Fitting a nanobody to an acidic patch on a DUF7344 protein

A surface crowded with aspartate and glutamate is an awkward thing to bind. Carboxylates are comfortable in water, and a binder that covers them has to replace that water with suitable partners while also fitting whatever nonpolar surface lies nearby. This was the problem posed by a site of helices and loops on a DUF7344 domain-containing protein from Halobacteria.

The target sequence was: MERISESPRSALRATTMQRTTDSASLDSMFDALRDPYRRRILTAISDHNPRDINEFTRNKFASISGDEDDPEQLELQLHHSHLPKLVEKGYIDWNHEAQTIRRGSNFDDIAPLLELIDDHADELPAEWP

The starting nanobody was: EVQLVESGGGVVQPGGSLRLSCAASGFDFDLYIMHWVRQAPGKGPEWVSSISGLGSRKLYADSVKGRFTISRDNSKNTLYLQMNSLRPEDTALYYCARTRRGSGRRGEDLGALDYSSQGTLVTVSS

In silico complex, binder last:
């Protein structure tokens, strides 16, 4: 329905926090993917859902990313920056009581891009995803 | 410390089936494109099949298309090759391999592979 895209200006602030207003935009997807840890979180959730949050803590992520120099910094960024940003976009849901994350209501918006990257990973530079 | 250990080889009659497995450890398995390669006696290696990290893309050599199915279970760090309608020309040492990250090359280019298993023998004969 093409009338959805006609007036993004009026819906800009009210609907961004609720659901999905910007979740299908390329800017939203690329903003989520600008950080290597967010890329790994999204790839992991695409592969297996749900995930225990401990899989993304400093000991797990430092092993995966090779970034053992700052495990406590990683954990702070995970809890205070990365997970909240992905939750805000609706790409993940974070259950604080169960200590799990799962695909959010808007995950299907970014999933095709994650699959495209997956299809071509051997053709991209080593630092990508 | 990267390890790839395959199993499932054996002797089977023409028209039969086998399922090969490849257990991976020492790396983030789901980030790597994985491959099956075979080497018939006295021949050079031949690429058989590839599968992307999430399993969204699967590729096959023309000689096996329609008869072989590649799959993976990332929760078990395991790669599979289901081989159906086997023929005597499928007789070979089969091994799994992974693509070197950042090579800029496709997986069917055997020069893009950095680790491989030792191989399991598949013999198609009566």
């Amino acid at each position: 329905m093409e009338r959805i895209s006609e007036s993004p200006r009026s819906a800009l602030r009210a609907t961004t926090m609720q659901r999905t207003t910007d979740s299908a935009s390329l800017d939203s997807m690329f903003d989520a993917l600008r950080d290597p840890y967010r890329r790994r979180i999204l790839t992991a959730i695409s592969d297996h859902n749900p995930r225990d949050i401990n899989e993304f803590t400093r000991n797990k992520f430092a092993s995966i990313s090779g970034d053992e120099d700052d495990p406590e910094q990683l954990e702070l960024q995970l809890h205070h920056s990365h997970l909240p940003k992905l939750v805000e976009k609706g790409y993940i849901d974070w259950n604080h009581e169960a200590q799990t994350i799962r695909r959010g209501s808007n995950f299907d918006d970014i999933a095709p891009l994650l699959e495209l990257i997956d299809d071509h990973a051997d053709e991209l530079p080593a630092e990508w995803p | 410390e990267v390890q790839l250990v395959e199993s499932g080889g054996g002797v089977v009659q023409p028209g039969g089936s086998l399922r090969l497995s490849c257990a991976a450890s020492g790396f983030d398995f789901d980030l790597y494109i994985m491959h099956w390669v075979r080497q018939a006696p006295g021949k050079g290696p031949e690429w058989v099949s590839s599968i992307s990290g999430l399993g969204s893309r699967k590729l096959y050599a023309d000689s096996v298309k329609g008869r072989f199915t590649i799959s993976r279970d990332n929760s078990k760090n395991t790669l599979y090759l289901q081989m159906n309608s086997l023929r005597p020309e499928d007789t070979a040492l089969y091994y799994c391999a992974r693509t070197r990250r950042g090579s800029g090359r496709r997986g069917e280019d055997l020069g893009a592979l950095d680790y491989s298993s030792q191989g399991t023998l598949v013999t198609v004969s009566s």

Every structure and outcome here came from a computer's prediction of the interface, and none from an experiment. Each trial made one change to the reference, meaning the best design up to that point, and was compared with it. Residues are numbered sequentially along each chain, without an antibody numbering scheme.

The first trial changed the binder's Leu54 to Thr in CDR2. The leucine had rested against the target's Asp47 and Asp118, with its backbone hydrogen bonded to Asp118. The change was predicted to be harmful. No reliable pose emerged, so there were no new contacts to inspect, but a short, polar, branched side chain may have filled leucine's space poorly.

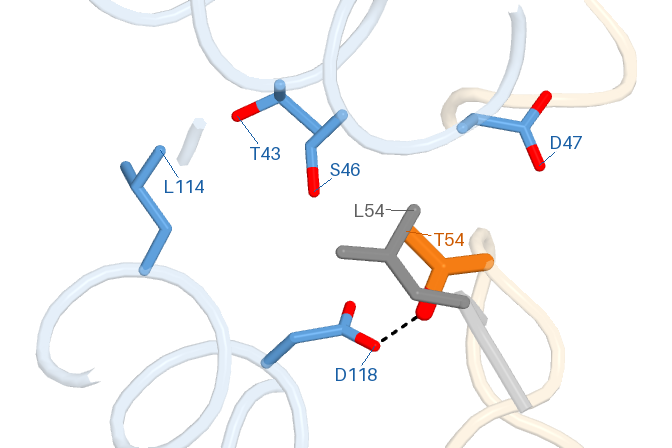
Leu54 to Thr, with the old side chain gray, the new one orange, and target residues including Asp47 and Asp118 blue. Only one of the repeated predictions is pictured each time, with dashes for its possible hydrogen bonds; the discussion ignores those that don't recur across predictions.

Nearby in CDR2, the binder's Ser52 touched the target's Asp118 and formed a hydrogen bond with it. Changing Ser52 to Gly gave a design that was inferior by the score. Its placement on the target was uncertain. Glycine has no hydroxyl to offer a carboxylate and makes a loop more flexible, and either could have mattered.

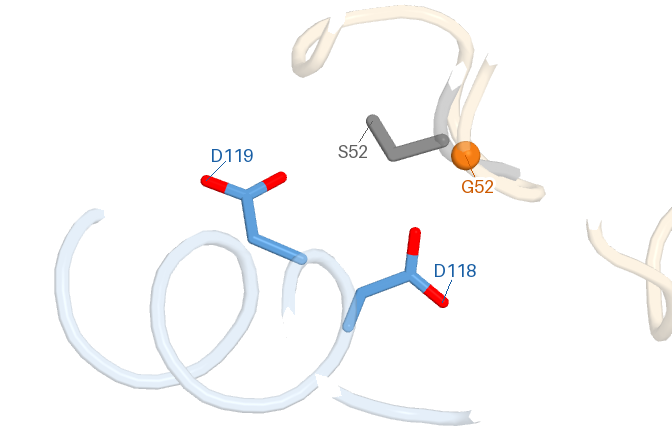
Ser52 to Gly, beside the target's Asp118 and Asp119.

Next came Gly53 to Leu, at a CDR2 position that had met the target only through a backbone hydrogen bond to Asp118. This was predicted to be very helpful, and the variant became the reference. Leucine kept the bond and reached the target's Pro129, a natural partner for a hydrocarbon side chain.

The pose shifted as well. The binder's Asp30 gained a salt bridge to target Arg51, its Gly55 backbone bonded to target Asp118, and its Ile33 moved from target Asp122 to Ala121. Hydrogen bonds from binder Ser56 to target Asp119 and from binder Gly104 to target Asp122 disappeared. The benefit probably reflected both the new packing and this resettling.

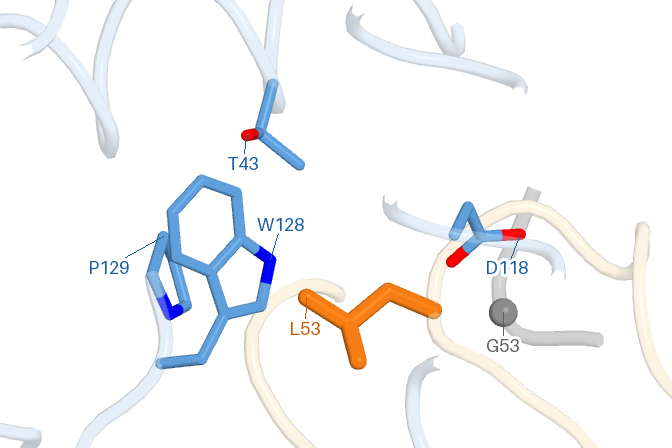
Gly53 to Leu, with the target's Thr43, Asp118, Trp128 and Pro129.

In CDR1, the binder's Asp30 now paired with the target's Arg51 but also sat near its negatively charged Asp47. The change of Asp30 to Gly was predicted to be harmless, with no real gain, and the reference stayed. Glycine made no lasting contact. Removing an attraction and a repulsion together may have roughly cancelled out.

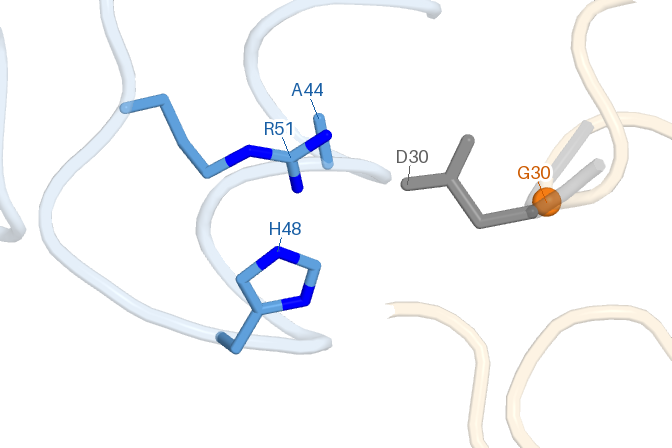
Asp30 to Gly, near the target's Ala44, His48 and Arg51.

The binder's Arg98, in CDR3, had no consistent contact with the target. Changing Arg98 to Lys left the design about level by the score, and it was not carried forward. Lysine also stayed out of the interface, which may explain the tolerance, although the binder's Arg101 lost its hydrogen bonds to the target backbone at Ala126 and Glu127.

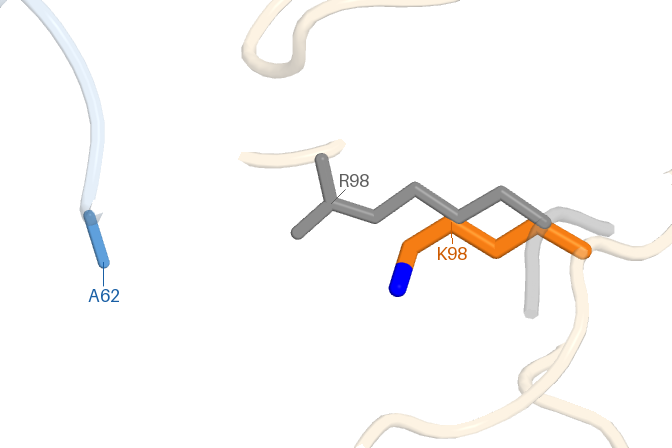
Arg98 to Lys, shown with the target's Ala62.

Back in CDR2, Leu59 to Phe replaced a binder side chain that lay against the target's Asp122. The result was far inferior by the score. The complex could not be modelled with confidence, so it was only a guess that the broad, rigid ring did not fit where leucine had.

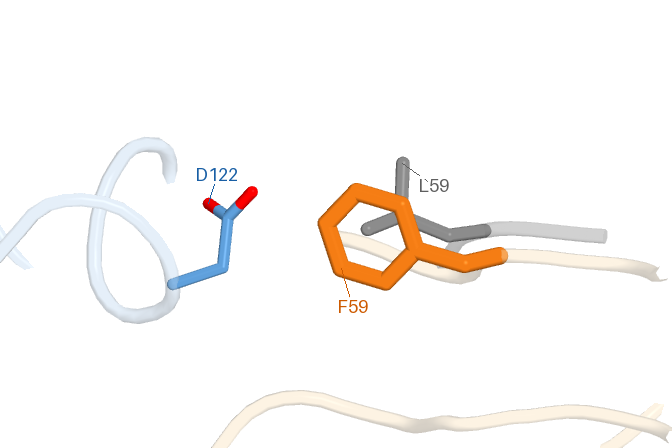
Leu59 to Phe, next to the target's Asp122.

Changing the binder's Asp30 to Glu lengthened the acid that bridged to the target's Arg51 and lay near its Asp47. This design was superior by the score and became the reference. Glutamate kept the salt bridge, while sitting close to both Asp47 and Glu55 of the target. The contacts alone did not explain the gain, though the extra reach may have allowed a more comfortable pairing with the arginine.

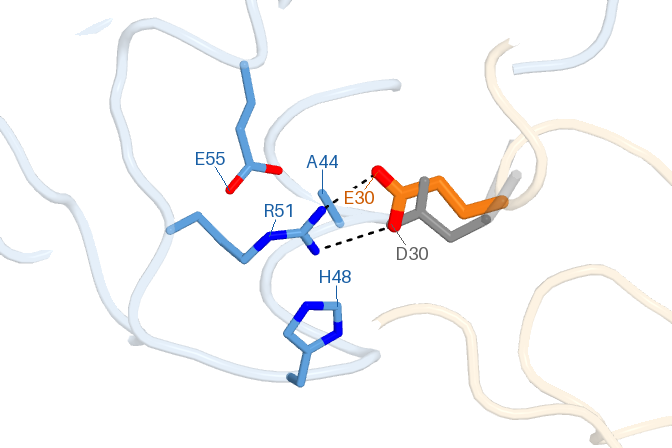
Asp30 to Glu, with the target's Ala44, His48, Arg51 and Glu55.

The binder's Ser56, in CDR2, bonded to the target's Asp118 through both backbone and hydroxyl, and also touched Asp119. The change of Ser56 to Lys was predicted to be very harmful. Lysine retained the backbone bond and the Asp119 contact but formed no salt bridge. The binder's Gly55 lost its bond to target Asp118, its Leu54 and Ser75 left target Thr43 and His48 respectively, and its Glu108 approached the like charge of target Asp122. Lysine apparently offered little in exchange for the hydroxyl.

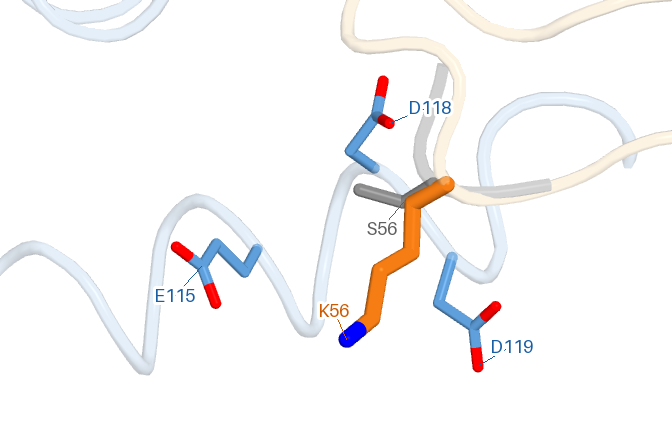
Ser56 to Lys, beside the target's Glu115, Asp118 and Asp119.

In CDR1, Asp28 to Asn put an amide in place of the binder carboxylate that formed a salt bridge with the target's Arg40. By the score, the variant was inferior. Asparagine only grazed the target's Glu55, Asn59 and Phe61, and some packing rearranged around its Thr43 and Ala44. Since the two side chains are similar in size, the missing charge was the likely cause.

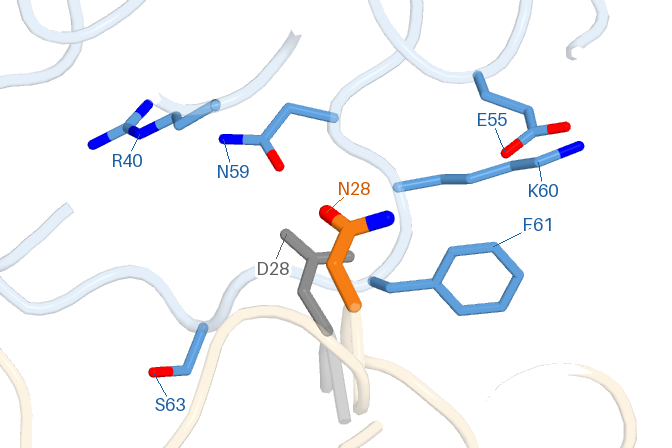
Asp28 to Asn, among target residues including Arg40, Glu55, Asn59 and Phe61.

By this point the binder's Leu54 nestled among the target's Thr43, Ser46, Asp47 and Asp118. Changing Leu54 to Met produced a far inferior design by the score. Methionine kept the Asp118 contacts but traded the others for target Glu115, and the binder's Ser56 and Ser75 lost packing. Leucine seemed to span two stretches of target helix, whereas methionine lay along just one.

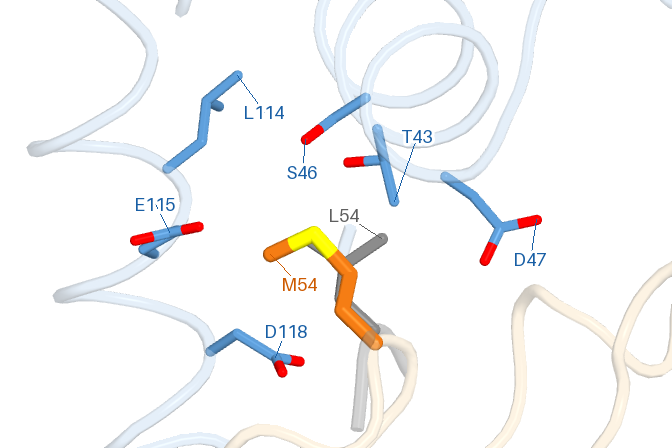
Leu54 to Met, with target residues including Thr43, Asp47, Glu115 and Asp118.

The following trial changed Leu54 to Tyr, starting from the same leucine contacts. It was predicted to be harmful. Tyrosine hydrogen bonded to the target's Thr43 and still touched Asp47 and Asp118, but no longer Ser46. Among several shifts elsewhere, the binder's Gly55 lost its bond to target Asp118. Making room for the ring may have cost more than the new bonds returned.

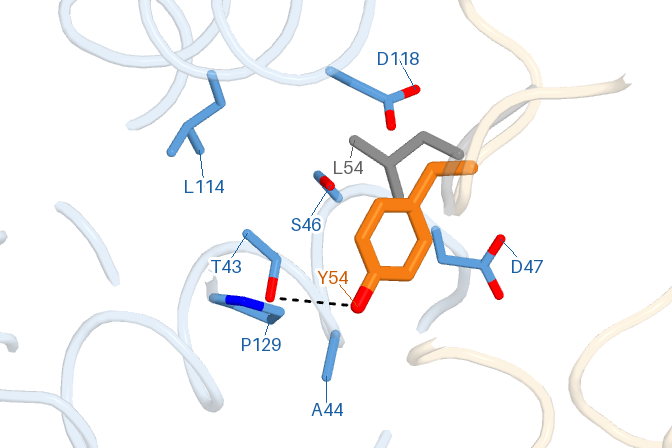
Leu54 to Tyr, with target residues including Thr43, Ser46, Asp47 and Asp118.

The binder's Leu31, in CDR1, leaned on the target's Arg40, Ile64 and Pro129. Changing Leu31 to Phe was predicted to be helpful, and this design took over as the reference. The ring kept Arg40 and Pro129 and exchanged Ile64 for the target's Thr43 and Ala44. Covering more of that helix's nonpolar surface probably outweighed a new approach between the positive charges of binder Arg101 and target Arg40.

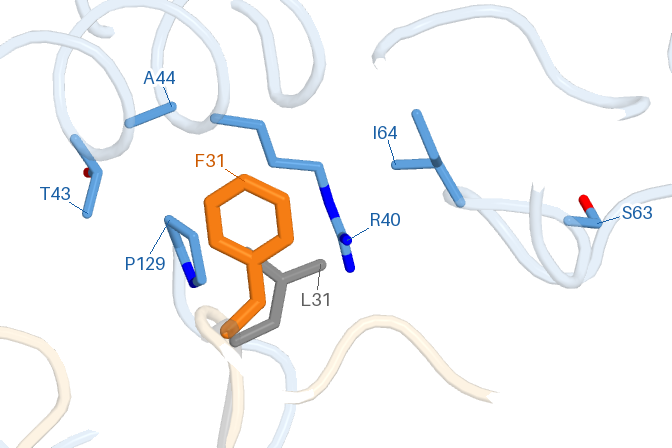
Leu31 to Phe, among target residues including Arg40, Thr43, Ala44 and Pro129.

The same substitution in CDR2, Leu54 to Phe, replaced the binder leucine lying against the target's Thr43, Ser46, Asp47 and Asp118. It was predicted to be strongly harmful. The ring gave up Asp47 and added the target's Leu114 and Glu115. These contacts did not account for so large a drop, though a preference for leucine's shape would fit all the variants at this position.

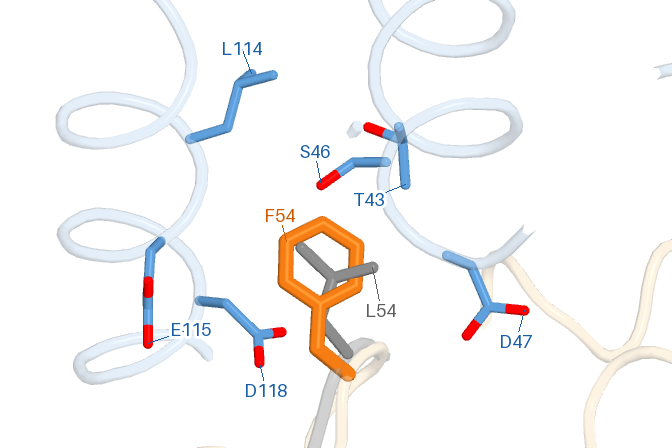
Leu54 to Phe, with target residues including Asp47, Leu114, Glu115 and Asp118.

Ile33 to Ala shortened a CDR1 side chain of the binder that sat on the target's Ala121. The variant came out inferior by the score. Alanine made no stable contact, the binder's Asp28 lost its salt bridge, and its Arg101 and Gly102 lost bonds to target Ala126 and Glu127 respectively. Isoleucine's bulk may have steadied the pose well beyond its own neighbourhood.

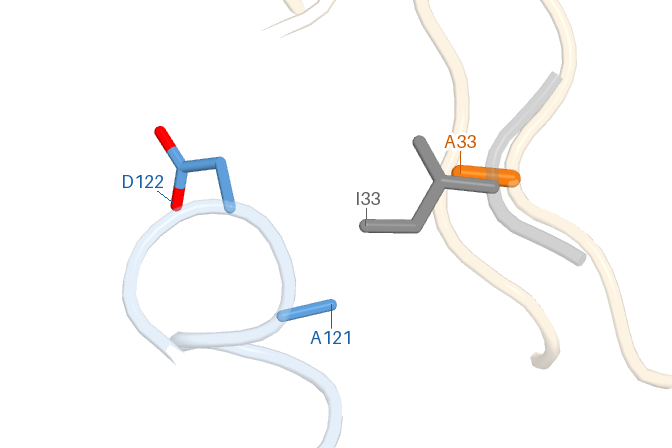
Ile33 to Ala, beside the target's Ala121 and Asp122.

The binder's Glu30 still paired with the target's Arg51, close to the acids Asp47 and Glu55. The change of Glu30 to Leu was predicted to be harmful. Leucine settled on the target's Thr43, Ala44 and Asp47, while binder Phe31 lost Ala44 and binder Ser75 lost target His48. Because glycine had been tolerated here in an earlier reference, crowding of Phe31 may have mattered alongside the lost salt bridge.

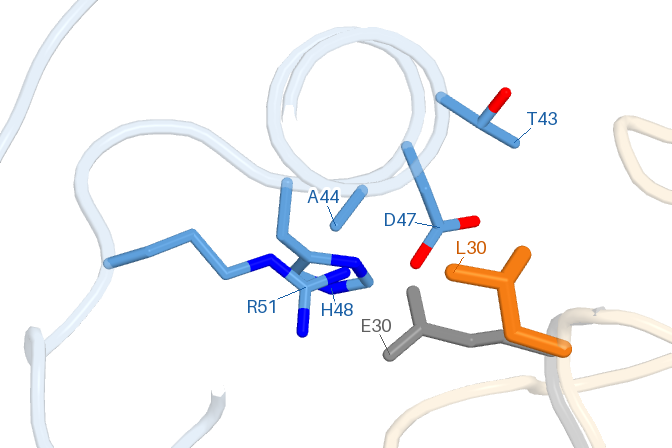
Glu30 to Leu, with target residues including Thr43, Ala44, Asp47 and Arg51.

Leu53 to Lys altered the binder residue that touched the target's Pro129 and bonded through its backbone to Asp118. By the score this was far inferior, and no dependable pose was found. Despite the surrounding acids, the spot beside the proline probably suited hydrocarbon better than a charged group that needs water or a partner.

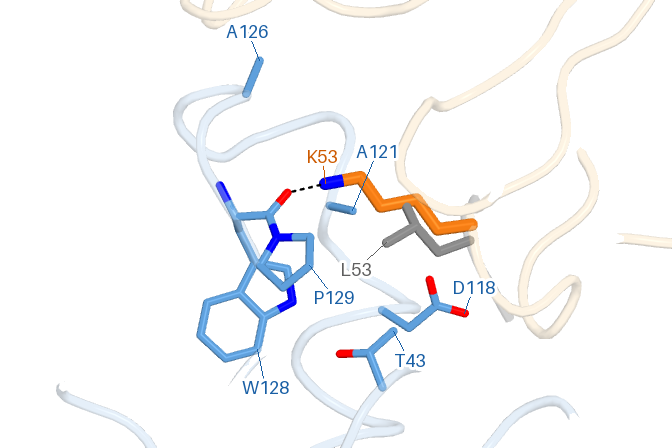
Leu53 to Lys, with target residues including Asp118, Trp128 and Pro129.

Another trial changed the binder's Ser52 to Tyr, where serine still touched and hydrogen bonded to the target's Asp118. The design was inferior by the score. Tyrosine lay across the target's Asp118, Asp119 and Asp122 and bonded to Asp122 instead, while the binder's Gly55 and Ser56 lost their backbone bonds to Asp118. Taken with the glycine result, this suggested a need for a hydroxyl on a short side chain.

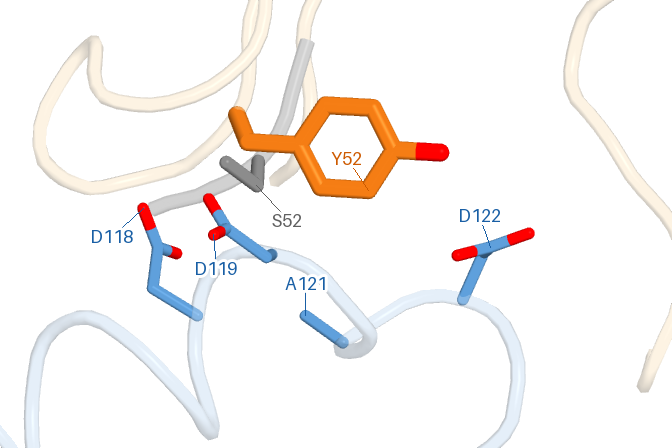
Ser52 to Tyr, beside the target's Asp118, Asp119, Ala121 and Asp122.

Ser56 to Arg replaced the binder serine that bonded to the target's Asp118 and touched Asp119. It was predicted to be harmless but no improvement, so the reference stood. Arginine kept the backbone bond to Asp118 and formed salt bridges with the target's Glu115 and Asp119. Those pairings, which lysine had not made, plausibly compensated for the hydroxyl.

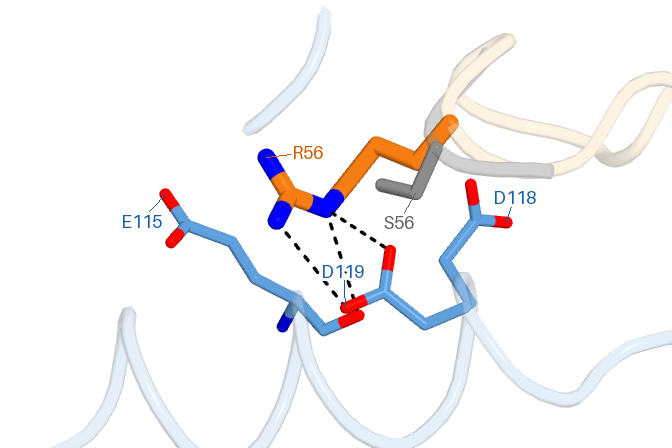
Ser56 to Arg, beside the target's Glu115, Asp118 and Asp119.

The best design overall carried Gly53 to Leu, Asp30 to Glu and Leu31 to Phe. It was far superior to the start by the score, and its interface was predicted with confidence.

Its sequence was: EVQLVESGGGVVQPGGSLRLSCAASGFDFEFYIMHWVRQAPGKGPEWVSSISLLGSRKLYADSVKGRFTISRDNSKNTLYLQMNSLRPEDTALYYCARTRRGSGRRGEDLGALDYSSQGTLVTVSS

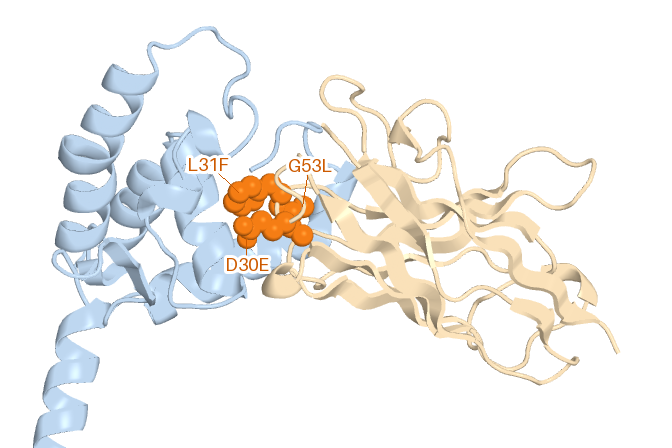
The whole final complex, with the target pale blue, the binder pale orange, and the side chains that differ from the start as orange spheres.

The predictions favored a binder whose CDR2 closed around the target's Asp118, using the hydroxyls of Ser52 and Ser56 and the backbone from Leu53 through Ser56. In that loop they preferred serine at 52, a nonpolar leucine at 53 against the target's Pro129, and leucine at 54 over every alternative tried. Position 56 accepted serine or a salt-bridging arginine. In CDR1 they favored aspartate at 28 for the target's Arg40, glutamate at 30 for its Arg51, phenylalanine at 31 over its Thr43 and Ala44, and isoleucine at 33 on its Ala121.

On the binder, the predictions argued against aromatic rings at 52, 54 and 59, lysine at 53 or 56, leucine at 30, neutralizing 28, and trimming 33 or 52. Acidic as the site was, none of the added positive charges improved the modelled interface. What the predictions rewarded was well-fitted nonpolar packing around precisely placed hydrogen bonds and salt bridges.